User: How can a small helical binder cover an exposed patch of leucine and phenylalanine while satisfying the charged side chains around it? The target is an antirestriction protein from Enterobacterales.

Target sequence: MNTATPDFQPARILDGYVRLRFLPALFGDDFFRAEYNVYLYADRYLEGYDGAVWDFAQLPDSGGFMKPATDESWRFVNPNNGSDMTVSSEAAGIIITALVLNHRSWMYDRHDEEELCRHYCLRHRQLMAYTETHPEAAAIFRALD

Starting minibinder: NVEELIEFIIELLKRDFPVDYKEDFELVERIAKPIVKVMREDYGMTTKSEVRKPYKKWKKNILGYV

The two are predicted to dock like this:
């Protein structure tokens, strides 16, 4: 017996020199600080993280996320919202990128950086839309709650 | 000065990324300026020697090397 499931369309992992264009497109003109936030959040929330090579995952709507470039699972721990769960590297990347996008959108709003704030809100919205059909959607949304 | 550091990072980008940039001079500037801004403002870097190491680390991340 087959049941209908939503079609999940995985993000495209960028290769080669097009990776140079990814971070300015994802994070706007403040991409260098935002990239560093991604690494800080990985260090804070992923148990055992000690650096990694990162993939740049592009969505069809020009959104994207960063993820560790491994097939390993990670224990995501955030005491602030009670999260303690094991997720794939892709789900970990989505969670961390979404946290950075959300954090920085608030920061830009507080500092009257209206254009950057709008950009980060758009990128966050695009990433959440991708997550809605993701096989790990429940875990990702729980981690972001 | 800041302009010299920006030009230096632009030179490094053009050297290290052999992708064709023929219409993308603006892309190289768009990348170099924020990098120099952060290095100067957040880390107090003022010389080419100082910015070379964090640039190399960033480049390795972009190219996907450990």
């Amino acid at each position: 017996m087959n049941t209908a499931t939503p079609d999940f369309q995985p993000a495209r992992i960028l290769d080669g020199y097009v990776r140079l264009r990814f971070l300015p497109a994802l994070f706007g003109d403040d991409f260098f600080r935002a990239e560093y936030n991604v690494y800080l959040y990985a260090d804070r929330y992923l148990e055992g993280y000690d650096g990694a090579v990162w993939d740049f995952a592009q969505l069809p709507d020009s959104g994207g996320f960063m993820k560790p470039a491994t097939d390993e699972s990670w224990r995501f721990v955030n005491p602030n919202n009670g999260s303690d769960m094991t997720v794939s590297s892709e789900a970990a990347g989505i969670i961390i990128t979404a946290l950075v996008l959300n954090h920085r959108s608030w920061m830009y709003d507080r500092h009257d950086e209206e254009e950057l704030c709008r950009h980060y809100c758009l990128r966050h919205r695009q990433l959440m839309a991708y997550t809605e059909t993701h096989p790990e959607a429940a875990a990702i949304f729980r981690a972001l709650d | 000065n800041v302009e010299e550091l920006i030009e230096f990072i632009i030179e490094l980008l053009k050297r290290d990324f052999p992708v064709d940039y023929k219409e993308d001079f603006e892309l190289v500037e768009r990348i170099a300026k924020p990098i120099v801004k952060v290095m100067r403002e957040d880390y107090g870097m003022t010389t080419k020697s100082e910015v070379r190491k964090p640039y190399k680390k960033w480049k390795k991340n972009i190219l996907g090397y450990v």

Reply: It has to match both kinds of surface. All structures and binding effects here are computed, not measured. In the starting model, the binder's third and fourth helices cover the target's Leu20, Phe31 and Phe32, while salt bridges reach the target's Arg21, Asp29 and Arg33. This design is the baseline, and any predicted improvement replaces it.

User: Quick question: does R30W make the binder bind better?

Reply: No, it is predicted to bind far worse. The binder's Arg30 forms a salt bridge with the target's Asp29 and a hydrogen bond to the backbone of its Pro24. Tryptophan lacks the charge and flexible reach, which may explain why no reliable complex emerges.

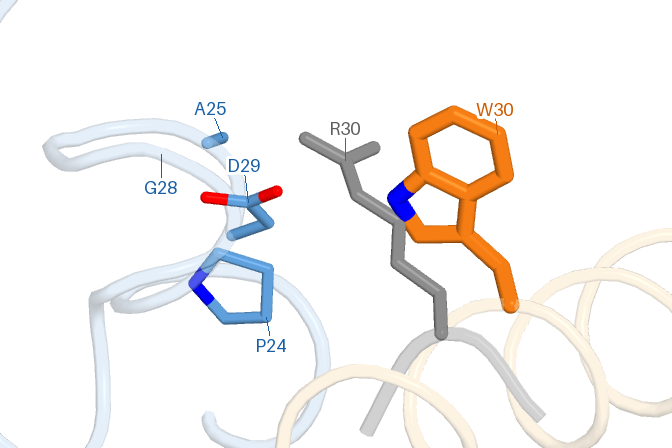
R30W near the target's Pro24 and Asp29, with the old side chain gray, the new one orange and target residues blue. Here and below, any dashes link polar atoms that lie close in one sampled model; the text goes by what most predictions agree on, which may be fewer bonds.

User: Can I order L27R/K37M/V66E without losing binding?

Reply: No, predicted binding drops sharply. In the baseline, Leu27 rests against the target's Leu20 and Arg21, Lys37 sits near the like-charged target Arg33, and Val66 touches the target's Val53. Two nonpolar contacts receive charges, a plausible cost, but the variant's placement is uncertain and no single substitution can be blamed.

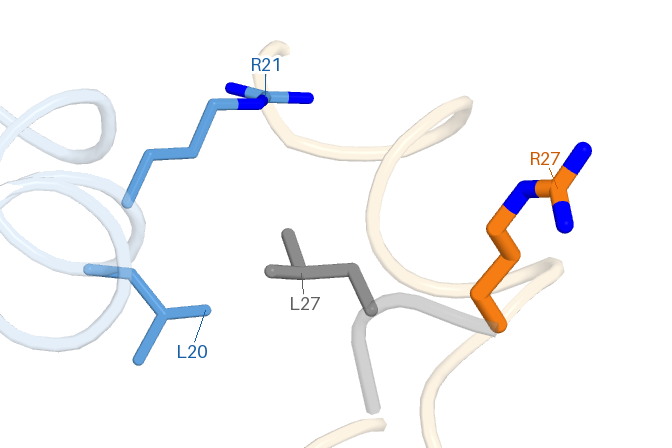
L27R beside the target's Leu20 and Arg21, with the variant overlaid on the baseline's pose.

User: Would D24E/L27Y/L63I disrupt binding?

Reply: Yes, severely, according to the prediction. The substitutions alter the binder's salt bridge from Asp24 to the target's Arg21, its Leu27 contact with that arginine and Leu20, and its Leu63 contact with the target's Tyr17. Without a dependable model, their effects cannot be separated.

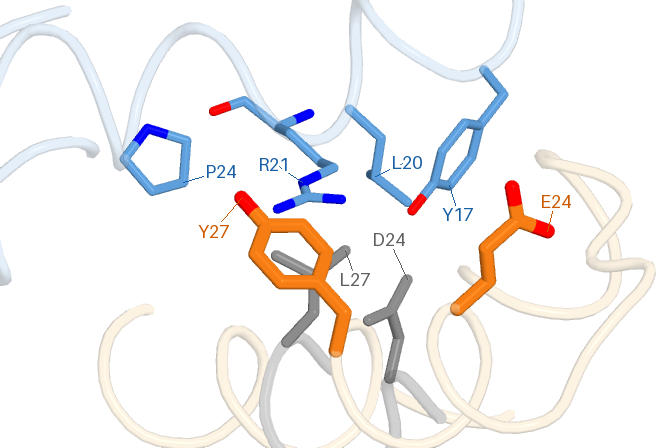
L27Y and D24E near the target's Tyr17, Leu20, Arg21 and Pro24.

User: Claim: D42Y is a better binder than the baseline. Agree or disagree?

Reply: Disagree; it is expected to bind much worse, and has no convincing docked position. The binder's Asp42 pairs with the target's Arg33, and a bulky, neutral tyrosine cannot supply that salt bridge.

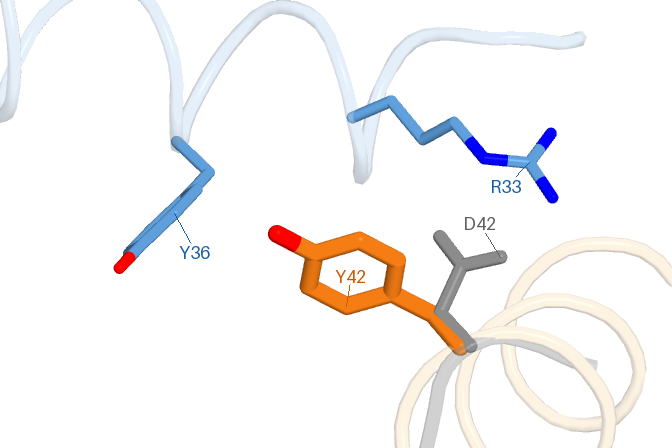
D42Y near the target's Arg33 and Tyr36, with the variant superimposed on the baseline's pose.

User: I'm curious whether F17E holds the target more firmly.

Reply: No, far less firmly in the prediction, with no trustworthy arrangement of the two chains. The binder's Phe17 reaches from a loop onto the target's Tyr17 and Leu20. Glutamate probably suits that nonpolar surface poorly, since burying its charge means shedding water.

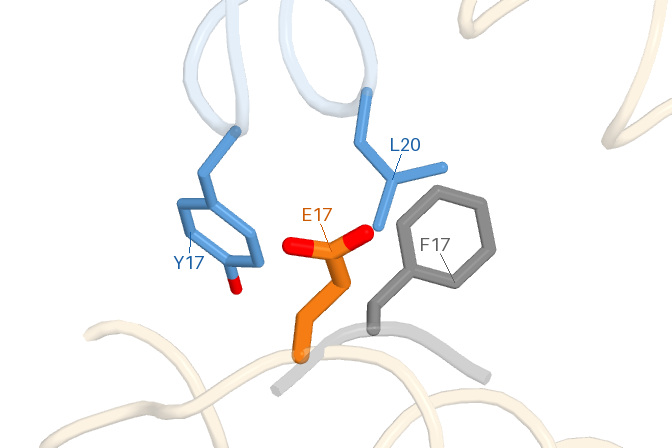
F17E beside the target's Tyr17 and Leu20.

User: Does N61R improve binding?

Reply: Yes, predicted binding goes up. Like the asparagine, the binder's Arg61 makes a backbone hydrogen bond with the target's Arg19, but it adds a salt bridge to the target's Glu35 and lies against its Tyr39. The longer, positive side chain seems to suit both. The binder's Leu27 also gains contact with the target's Pro24. N61R joins the baseline.

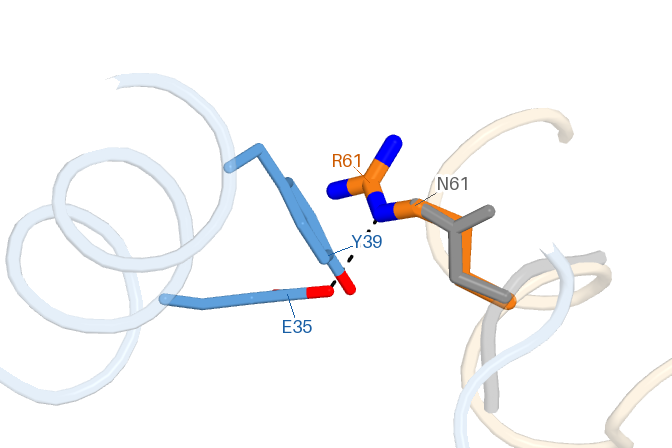
N61R with the target's Glu35 and Tyr39.

User: Can I order L27F without weakening the interaction?

Reply: Yes, binding is expected to improve, so L27F is carried forward. Phenylalanine on the binder's third helix meets the same target residues as leucine: Leu20, Arg21 and Pro24. Its broader face may cover them better, although the binder's Ile62 loses touch with the target's Leu23.

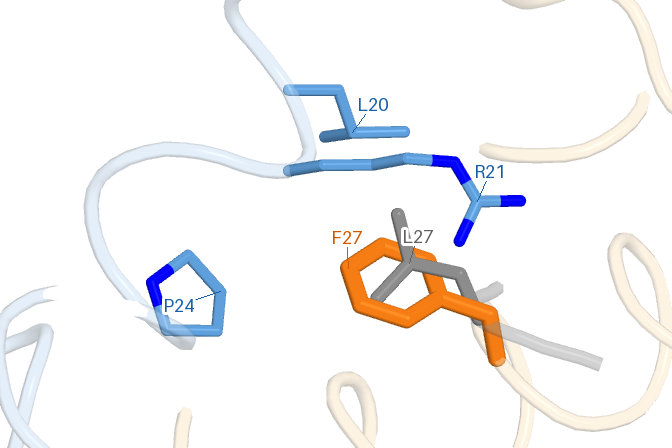
L27F against the target's Leu20, Arg21 and Pro24.

User: Would P34G disrupt binding?

Reply: Yes, modelled binding suffers badly. The binder's Pro34 nestles against the target's Asp29 and Phe31, whereas glycine only grazes them. Removing the side chain probably leaves a gap and may loosen the third helix.

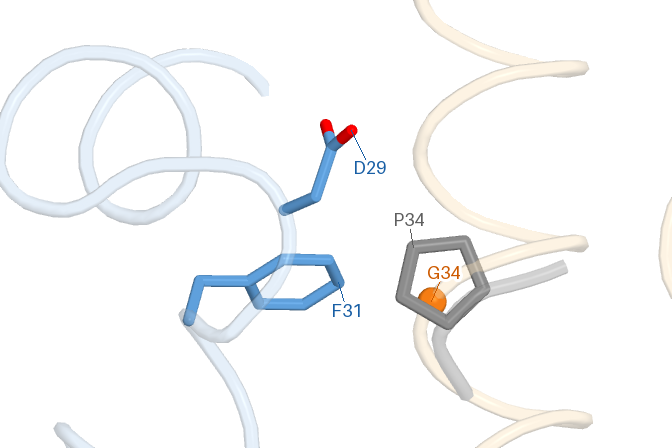
P34G beside the target's Asp29 and Phe31.

User: Claim: P18F/F27Y/K37N beats the baseline. Agree?

Reply: Disagree; it is predicted to bind far worse. The binder's Tyr27 keeps the ring's contacts and adds a hydrogen bond to the backbone of the target's Leu20. However, binder positions 18 and 63 both lose the target's Tyr17, and Asn37 makes no lasting contact where lysine brushed the target's Arg33. Losing Tyr17 may matter, but no substitution is isolated.

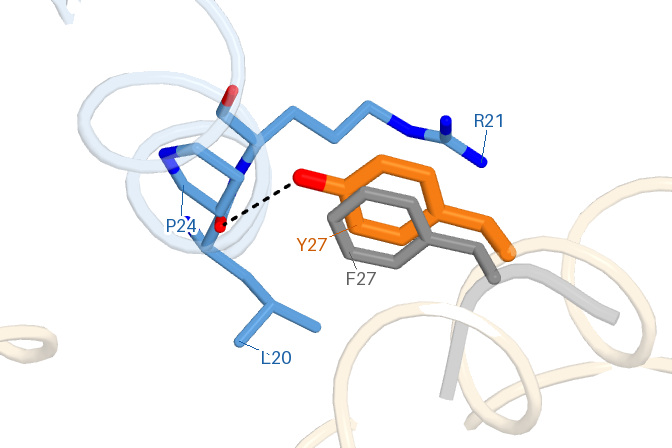
F27Y with the target's Leu20, Arg21 and Pro24.

User: I'm curious whether F17H/I35F/E41D gives a firmer hold.

Reply: No, the computed hold is much weaker, and the complex is unresolved. In the baseline, Phe17 covers the target's Tyr17 and Leu20, Ile35 meets its Phe31 and Phe32, and Glu41 pairs with its Arg33. Added polarity, extra bulk or shorter reach, respectively, could each contribute.

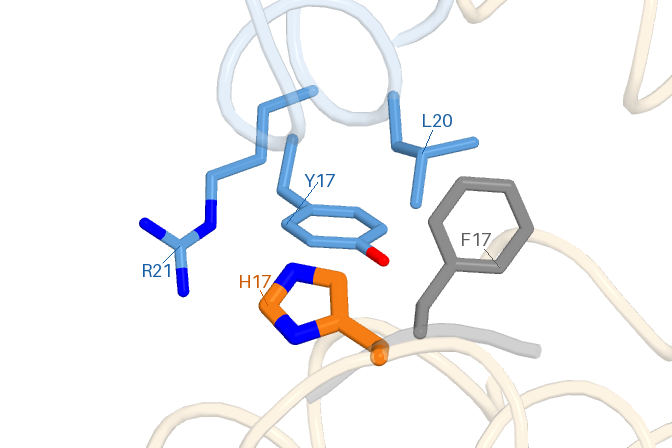
F17H near the target's Tyr17, Leu20 and Arg21.

User: Quick question: does D16A make it bind better?

Reply: No, it is predicted to bind much worse. Asp16, on the binder's first helix, only skims the target's Tyr17, and alanine has no stable contact. Elsewhere, the binder's Arg61 trades its backbone hydrogen bond with the target's Arg19 for a bond to Tyr39. These small shifts do not explain so large a loss.

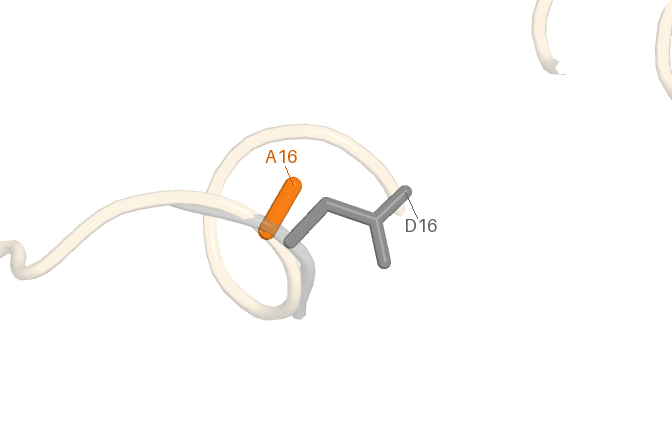
D16A, with no target residue close enough to be drawn.

User: Can I order I35M without losing binding?

Reply: No, predicted binding drops. Methionine still reaches the target's Phe31 and Phe32, but the binder's Ile31 loses the target's Leu20, and its Pro34 loses the target's Asp29. Branched isoleucine may seat the helix better than a longer, flexible chain.

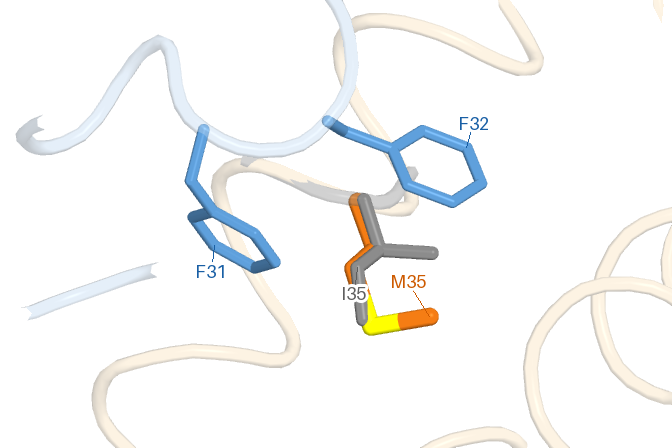
I35M against the target's Phe31 and Phe32.

User: Would Y65L disrupt binding?

Reply: No, it enhances predicted binding and enters the baseline. Tyr65, in the binder's tail, scarcely reaches the target's Val53, and leucine has no persistent target contact, so the contacts leave this gain unexplained.

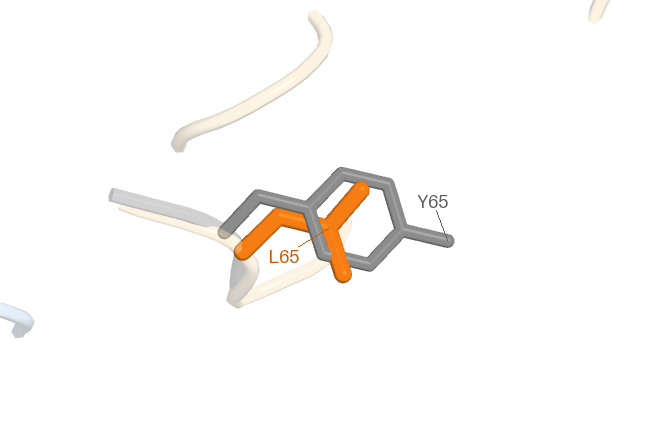
Y65L, with no target residue near enough to show.

User: Claim: I62V binds better than the baseline. Agree or disagree?

Reply: Disagree; it is expected to bind worse. Valine on the binder's fourth helix keeps the backbone hydrogen bond to the target's Arg19 and the packing against Arg19 and Leu20. One carbon shorter, it misses the target's Phe56, a likely source of the loss. The binder's Ile35 also slips off the target's Phe32.

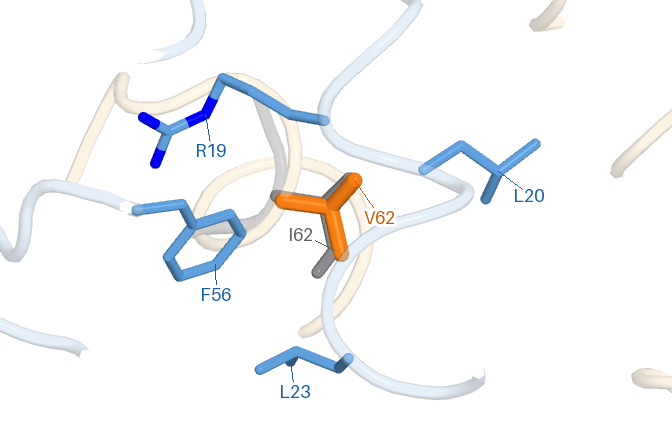
I62V among the target's Arg19, Leu20, Leu23 and Phe56.

User: I'm curious whether P34G/R61N/V66N binds more firmly.

Reply: No, far less firmly by prediction, with no credible binding geometry. This design removes the binder's Pro34 side chain from the target's Asp29 and Phe31, and gives up the arginine that reaches its Glu35 and Tyr39. Both changes look unfavorable from earlier designs. The binder's Val66 now has little contact with the target's Val53, and its share is unknown.

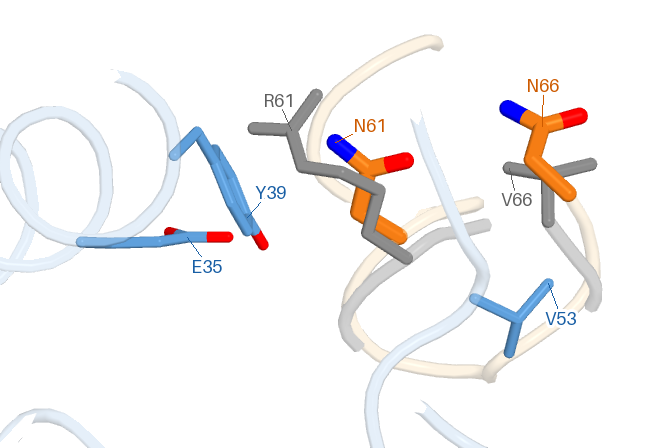
R61N and V66N with the target's Glu35, Tyr39 and Val53.

User: Does D42Q improve binding?

Reply: No, computed binding falls steeply. The binder's Gln42 touches and hydrogen bonds to the target's Arg33, but aspartate's salt bridge is gone, as is the one from the binder's Glu41. Together with D42Y, this suggests that the negative charge matters here.

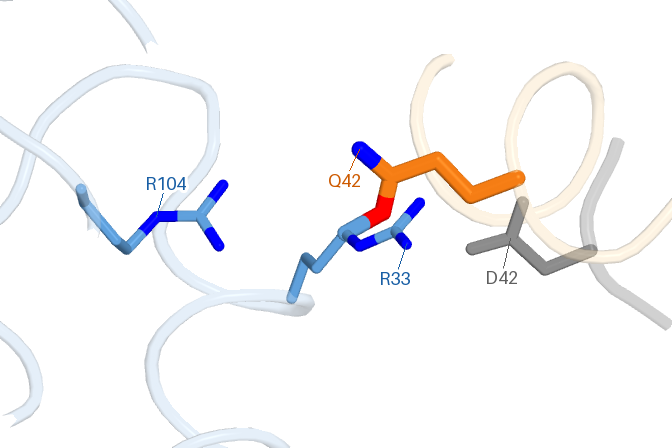
D42Q near the target's Arg33 and Arg104.

User: Can I order I31V/P34N/M39L without losing binding?

Reply: Yes, binding is predicted to improve, and all three are kept. The binder's Asn34 retains proline's contacts with the target's Asp29 and Phe31 and adds a hydrogen bond to Asp29. Its Leu39 packs against the target's Phe32, which methionine had come to touch only lightly. Its smaller Val31 keeps the target's Phe31 but gives up Leu20 and Pro24.

Elsewhere, the binder's Asp20 gains contact with the target's Leu20 and a salt bridge to Arg21, while its Pro18 leaves the target's Tyr17 and its Lys37 approaches the like-charged Arg33. The credit belongs to the set.

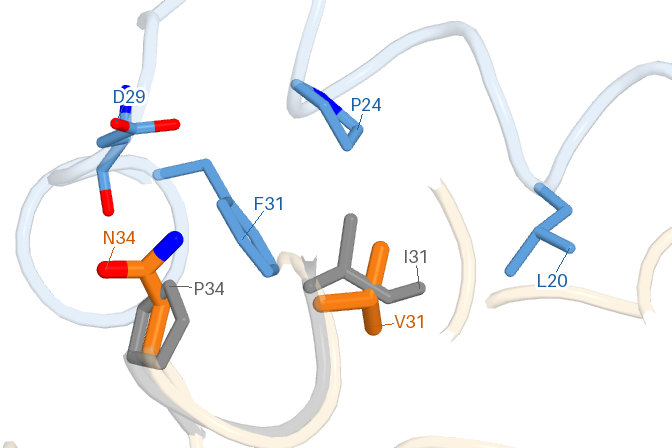
I31V and P34N with the target's Leu20, Pro24, Asp29 and Phe31.

User: Which design is best overall?

Reply: That one, carrying L27F/I31V/P34N/M39L/N61R/Y65L. It is predicted to bind far better than the start, and its interface is modelled with confidence.

Final sequence: NVEELIEFIIELLKRDFPVDYKEDFEFVERVAKNIVKVLREDYGMTTKSEVRKPYKKWKKRILGLV

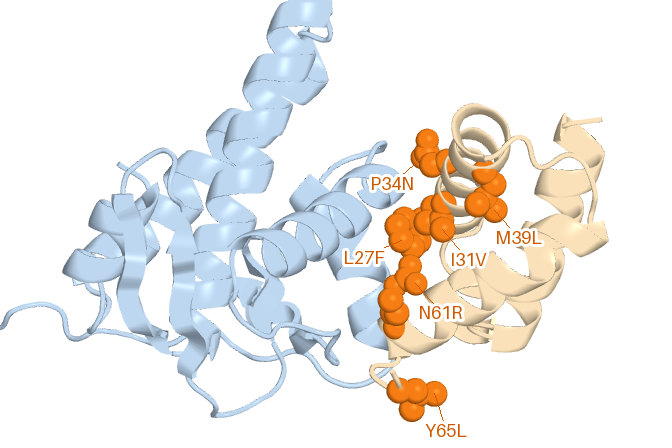
The final complex, with the target pale blue, the binder pale orange and side chains that differ from the start as orange spheres.

User: What does this target want from a binder?

Reply: The predictions favor well-fitted nonpolar side chains in the center. On the binder, that means Phe17 and Phe27 around the target's Leu20, Ile35 on its Phe31 and Phe32, and Ile62 long enough to reach its Phe56. The binder's Val38, Leu39 and Trp58 also cover the target's Phe32, though none is varied alone.

At the rim, they favor complementary charges: binder Arg30 for target Asp29, binder Arg61 for target Glu35, and binder Glu41 and Asp42 for target Arg33. Binder position 34 appears to need a side chain against the target's Asp29 and Phe31, with asparagine part of the best combination. The binder's Asp16 and Leu65 are favored for reasons the contacts do not reveal.

The predictions argue against charge at binder position 17, neutral replacements at 30 or 42, glycine at 34, methionine at 35 and a shorter side chain at 62.